Side-chain substitutions in a minibinder against an ABM domain-containing protein

The site on this ABM domain-containing protein from Actinomycetota posed a mixed chemical problem. An exposed strand offered backbone hydrogen bonds, while the neighbouring helical surface placed nonpolar patches among acidic and basic side chains. A binder had to fit both surfaces at once. None of the binders described here was made or assayed, and all structures and effects on binding are computed predictions.

Target sequence: MSKVYLFVAIDVKPGKREAFLEKIKVHGAHIRTEAGCESLEIFNDSQNENQVCVWEVWTNRALWDSHMTNAASAAWQKIAVEYVNGEKITVMNSI

Starting binder, 92 residues: MRVKAIEVARAASEDYTVTLFALEKDLGIIDVITVIMRDNKTGSYIRVAAKLDENGDIVDLDFLFSYAGDNPVIREHLRKVIAKLRAYLAAR

Computed backbone of the complex, before any changes:
Amino acid sequence: MSKVYLFVAIDVKPGKREAFLEKIKVHGAHIRTEAGCESLEIFNDSQNENQVCVWEVWTNRALWDSHMTNAASAAWQKIAVEYVNGEKITVMNSI
Amino acid sequence: MRVKAIEVARAASEDYTVTLFALEKDLGIIDVITVIMRDNKTGSYIRVAAKLDENGDIVDLDFLFSYAGDNPVIREHLRKVIAKLRAYLAAR
Repeated sequence: MSKVYLFVAIDVKPGKREAFLEKIKVHGAHIRTEAGCESLEIFNDSQNENQVCVWEVWTNRALWDSHMTNAASAAWQKIAVEYVNGEKITVMNSI
Repeated sequence: MRVKAIEVARAASEDYTVTLFALEKDLGIIDVITVIMRDNKTGSYIRVAAKLDENGDIVDLDFLFSYAGDNPVIREHLRKVIAKLRAYLAAR
């Protein structure tokens, strides 16, 4: 089974990045405890004050799919609507 | 609080899939949706959360459509899933 590599670009609502970071840090810490989460790192874009980025590595597609459909992820989306305009998720291959 | 995502609607063609999920709370309350716009060739996607008002209408619908950009296929898929959401909510 192949690992899943993700780059997430989150478009945060103007003026909300600092408050959003507090929320996503807690959410990210929970995700790191989920089966199959091998890495999750959160970044501020140093030039775009409205962008937060996430790098994720998952053991395989099945474990990533389980994460995406679990209750914590659904609860997160309800929270995220207050802070986030949208996000782009790029699924990548390793070299 | 328990929240679960219910796939309410899906519109797909060879190149693009748009899926709409309703986020249901414990008491059957739905006040947030998530829309996923997937490029089937690359596997990459855009995810947008939107609020519903008290009448079940999407708050700031034009903003949601802005994520589809000028892509007519994604825009048409988005129209279809929104219409299905309205039917789903009316039937509840």

In the starting model, strand 4 of the binder paired with the target, with backbone hydrogen bonds from binder Y45 to target I89 and from binder R47 to target E87. Binder V3, L23, K25, D31 and V32 gathered around target K78 on the helical surface, and binder helix 1 lay against target N85 and G86. Each variant was compared with the baseline, the best design up to that point, beginning with this one.

G43Y, in binder strand 4, made the modelled interaction much weaker. The glycine had only grazed target V91, and the tyrosine variant could not be placed reliably on the target. Glycine fits tight spaces and adopts backbone angles that other residues resist, so the large ring may have disturbed the local structure. G43 was retained.

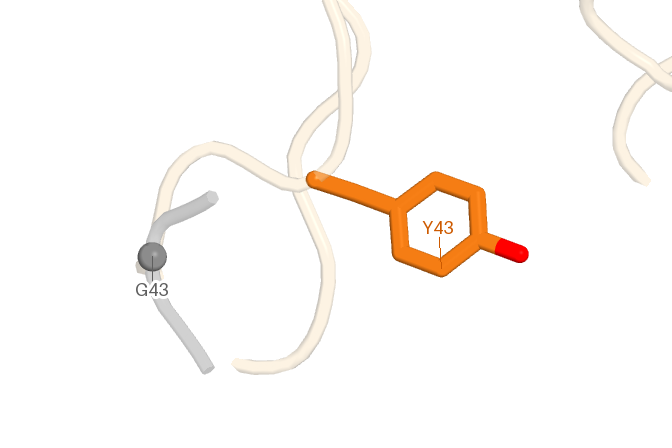
G43Y laid onto the earlier design's pose, with the old side chain gray and the new one orange; target residues, blue in close-ups, are too distant to be drawn here. The close-ups each come from a single predicted structure, whose polar contacts are dashed; the discussion ignores those that don't recur across predictions.

With K25Q, in a binder loop, the modelled interaction became much stronger. The lysine had rested against target K78, bringing positive charges together. Glutamine kept that contact without the charge, which probably relieved the repulsion. Elsewhere, binder T34 gained contact with target Q77, binder V3 lost contact with target K78, and binder Y67 lost its hydrogen bond to the backbone of target N85. This variant became the baseline.

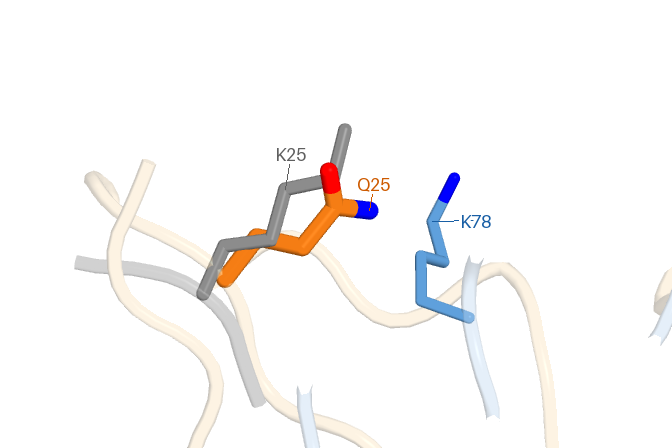
K25Q shown with target K78.

A50Q, in strand 4, left the modelled interaction essentially unchanged. Alanine and glutamine both made only marginal contact with target V81, so the longer polar side chain apparently found no useful partner. The substitution was not kept.

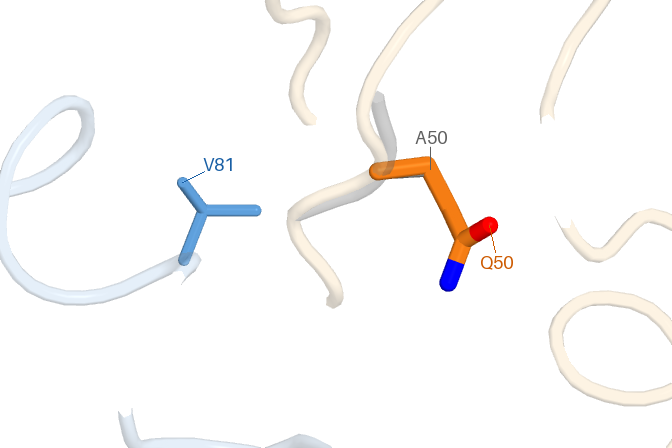
A50Q shown with target V81.

Y45A, in the paired part of strand 4, strengthened the modelled interaction. The tyrosine's packing against target W64 and I89 was lost, but the backbone hydrogen bond to I89 remained. Binder T42 gained a backbone hydrogen bond to target R61, and binder R47 came into contact with target M68. Removing the rigid ring may have let the surrounding segment settle better against the target. Y45A joined K25Q in the baseline.

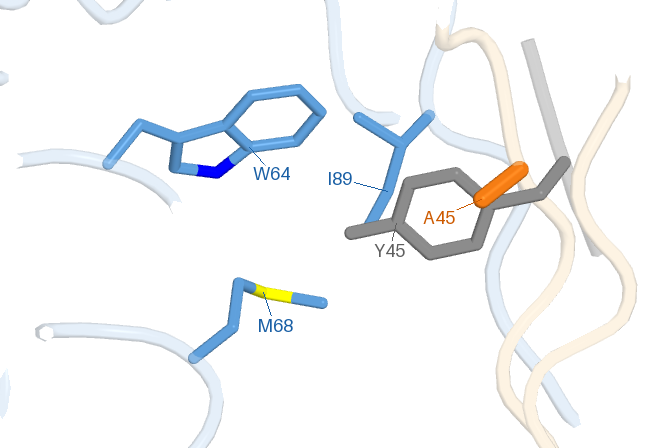
Y45A shown with target W64, M68 and I89.

The strand 2 substitution F21Y had no appreciable effect on the modelled interaction. Either ring lay against target T69, and the added hydroxyl formed no hydrogen bond with the target. The baseline kept phenylalanine.

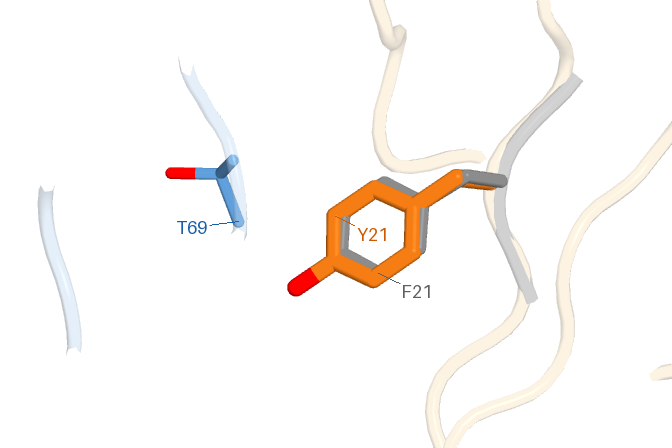
F21Y shown with target T69.

R38P, in strand 3, sharply weakened the modelled interaction and was discarded. The arginine had sat near the like charge of target R61, but the proline variant gave no dependable bound arrangement. Proline lacks a backbone amide hydrogen and restricts the chain's geometry, so damage to the strand plausibly outweighed any relief of repulsion.

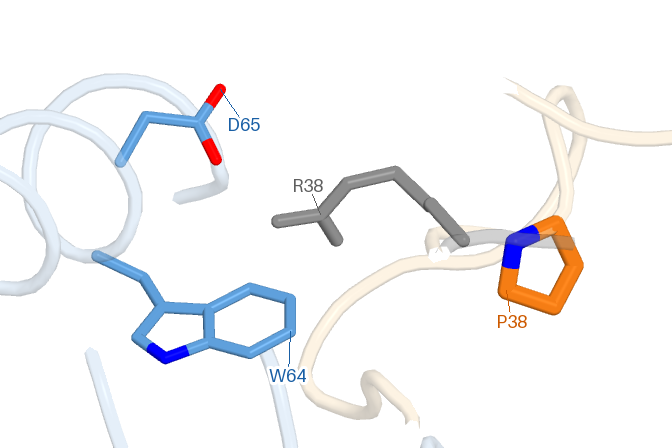
R38P laid onto the earlier design's pose, with target W64 and D65.

After F63Y, in binder helix 1, the modelled interaction was about as strong as before. Tyrosine preserved the ring's contact with target N85 and added a hydrogen bond to it. Such a bond may yield little when it merely replaces bonds to water. The baseline did not change.

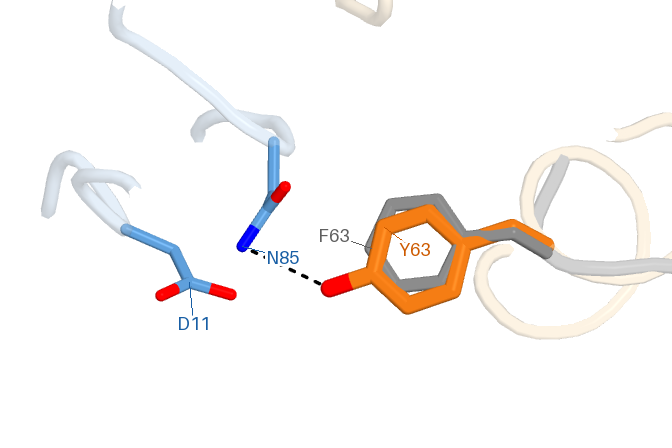
F63Y shown with target D11 and N85.

Q25S shortened the loop residue beside target K78, and the modelled interaction held steady. Unlike glutamine, serine made no persistent contact with the target. This suggested that the benefit of K25Q had come from removing the positive charge, with glutamine's own packing contributing little. Q25 stayed in the baseline.

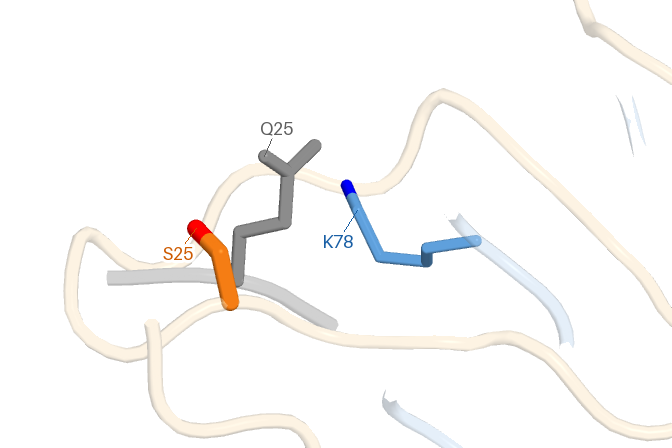
Q25S shown with target K78.

T42V, in the loop before strand 4, produced a far weaker modelled interaction. The threonine had made a backbone hydrogen bond to target R61, whereas the valine variant's placement was too uncertain to assign contacts. The two residues are similar in size and both branch near the backbone, so the lost hydroxyl may have helped to shape or solvate the loop. The contacts alone did not explain so large a loss, and T42 was retained.

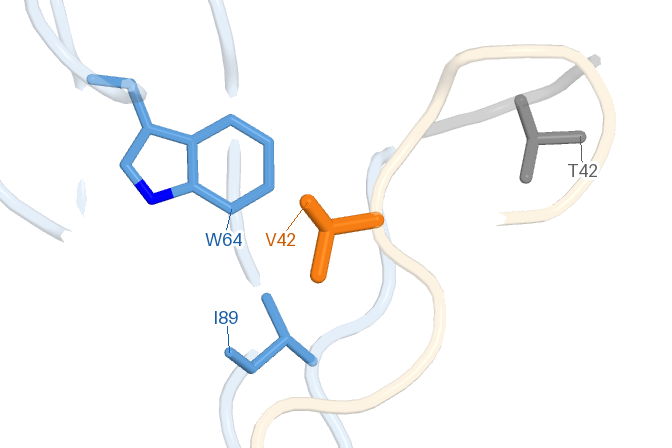
T42V laid onto the earlier design's pose, with target W64 and I89.

Y67T, in helix 1, made little difference to the modelled interaction and was not adopted. Tyrosine had covered target N85 and G86 and formed hydrogen bonds to target D11 and the G86 backbone. Threonine maintained none of this, and binder I46 also lost contact with target K88. The tyrosine's contacts therefore seemed to add little net stability.

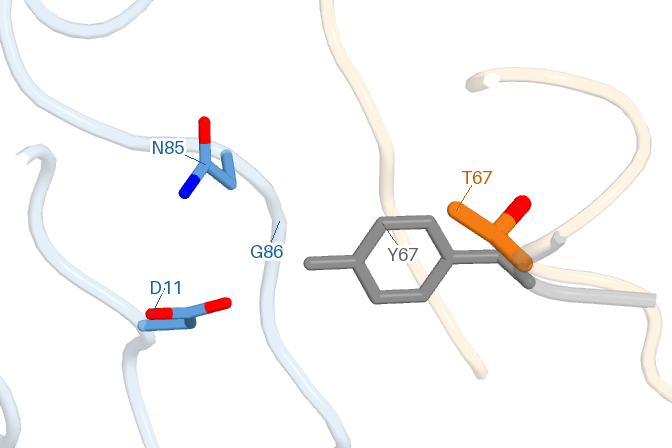
Y67T shown with target D11, N85 and G86.

The loop substitution D31Q neither strengthened nor weakened the modelled interaction noticeably. The aspartate's salt bridge to target K78 gave way to a glancing contact, and binder Y67 lost its hydrogen bond to target D11. The charge pair appeared dispensable, perhaps because its attraction was offset by the cost of shedding water. D31 remained.

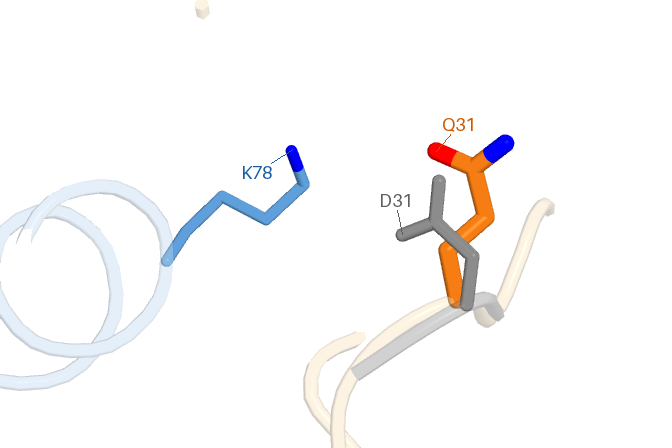
D31Q shown with target K78.

With V32M, in strand 3, the modelled interaction became weaker. Valine had fitted against target K78 and V81, and methionine touched both while also reaching target Q77. A short, branched side chain favors strand geometry and loses little freedom on binding, which may explain why it did better than a long, flexible one with wider contact. Valine was kept.

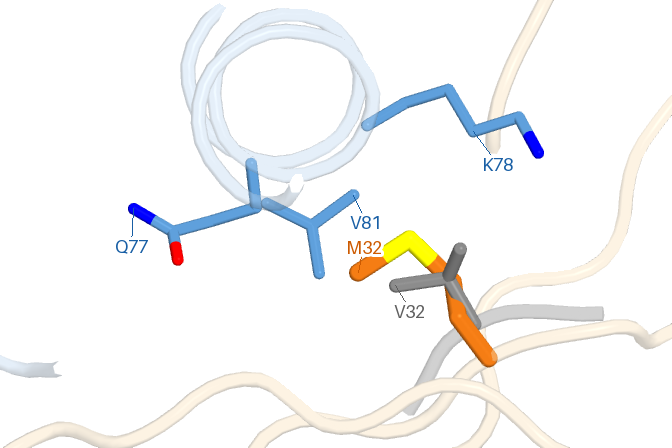
V32M shown with target Q77, K78 and V81.

I46T, in strand 4, gave a modelled interaction comparable to that of the baseline. Isoleucine had leaned on target K88, whereas threonine only brushed target E87 and K88, and the bond from binder T42 to target R61 disappeared. Threonine shares isoleucine's strand-favoring branching, which may have been sufficient here. The substitution was not carried forward.

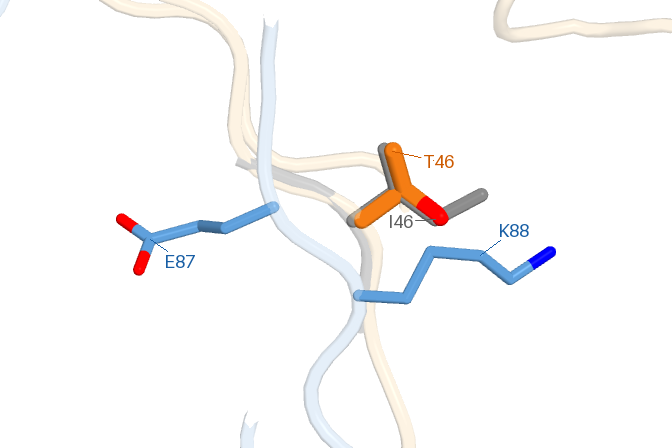
I46T shown with target E87 and K88.

K4R, in strand 1, left the modelled interaction much as it was. Both basic side chains lay at the fringe of the interface, scarcely reaching target A74, so the exchange altered neither charge nor contact. The baseline kept lysine.

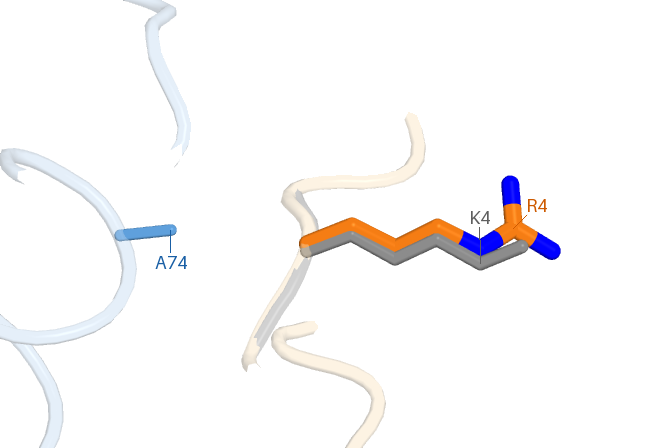
K4R shown with target A74.

Y67L placed an aliphatic side chain in helix 1, with no clear change in the modelled interaction. The tyrosine's hydrogen bonds and packing were reduced to a slight touch on target N85, and binder T42 lost its bond to target R61. Together with Y67T, this indicated that the position did not require an aromatic ring. Y67 nevertheless remained, as neither replacement improved on it.

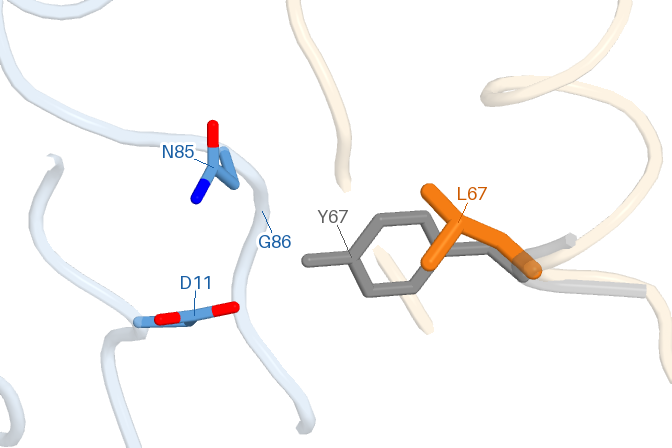
Y67L shown with target D11, N85 and G86.

R47V, in strand 4, weakened the modelled interaction. Arginine had extended across target M68, Q77 and E87 and formed a salt bridge with E87. Valine preserved the backbone hydrogen bond and packing at target E87 but lost the charge pair and the reach to the helical surface. Length, charge or both probably mattered, although this variant could not separate them. R47 was retained.

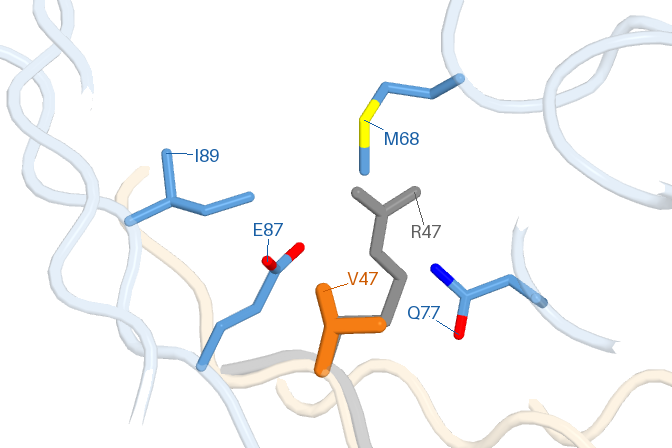
R47V shown with target M68, Q77, E87 and I89.

A45K, in the same strand, left the strength of the modelled interaction about the same. Lysine kept the backbone bond to target I89, lay against target W64 and I89, and formed a salt bridge with target D65, while binder T42 lost its bond to target R61. Because a long, flexible side chain was tolerated, the drawback of the original tyrosine may have been its broad, rigid ring. Alanine stayed in the baseline.

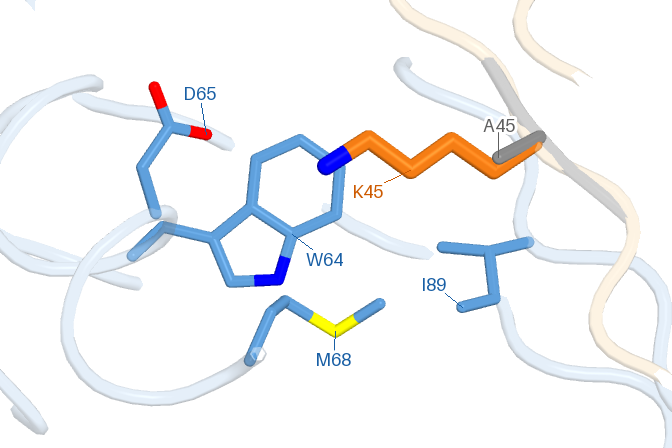
A45K shown with target W64, D65, M68 and I89.

R38M, in strand 3, brought no evident shift in the modelled interaction and was not kept. Methionine removed the like charge near target R61 and made only faint contact with that residue, which also lost its bond to binder T42. Arginine was thus replaceable, supporting the inference that R38P had harmed the backbone. Unlike the change beside target K78, removing this charge gave no predicted benefit.

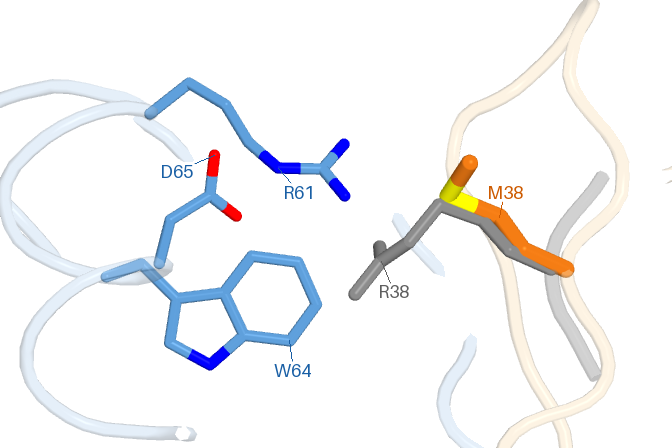
R38M shown with target R61, W64 and D65.

The best design of the series was K25Q/Y45A. Its modelled interaction was much stronger than that of the starting binder, and its interface was predicted with confidence.

Final binder: MRVKAIEVARAASEDYTVTLFALEQDLGIIDVITVIMRDNKTGSAIRVAAKLDENGDIVDLDFLFSYAGDNPVIREHLRKVIAKLRAYLAAR

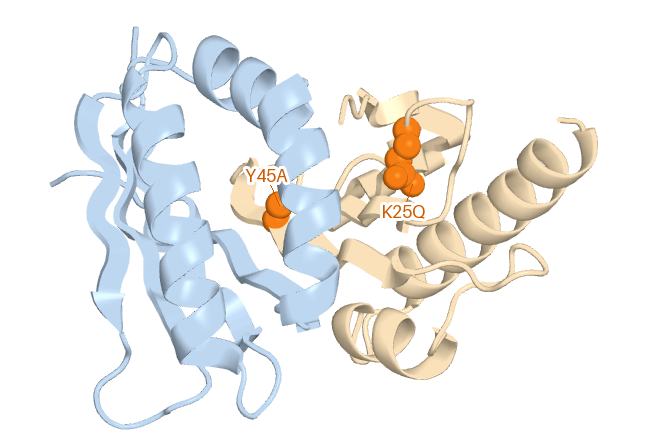
The whole final complex, with the target pale blue, the binder pale orange and the substituted binder side chains Q25 and A45 as orange spheres.

Overall, the predictions favored a binder that paired its backbone at positions 45 and 47 with target I89 and E87 while covering the helical surface around target K78 and V81. The preferred side chains were a long, basic arginine at binder position 47, spanning target M68, Q77 and E87, a compact valine at position 32, and a neutral residue such as glutamine or serine at position 25. Alanine or lysine suited binder position 45. Binder positions 4, 21, 31, 46, 50, 63 and 67 tolerated the replacements tried, and an extra hydrogen bond or salt bridge did not by itself strengthen the modelled interaction.

The predictions also favored keeping binder T42 and G43 at the entrance to strand 4, where valine and tyrosine, respectively, were very costly. The other features to avoid in the binder were a positive charge at position 25 beside target K78, tyrosine at 45, methionine at 32, a short nonpolar residue at 47 and proline within the strand at 38.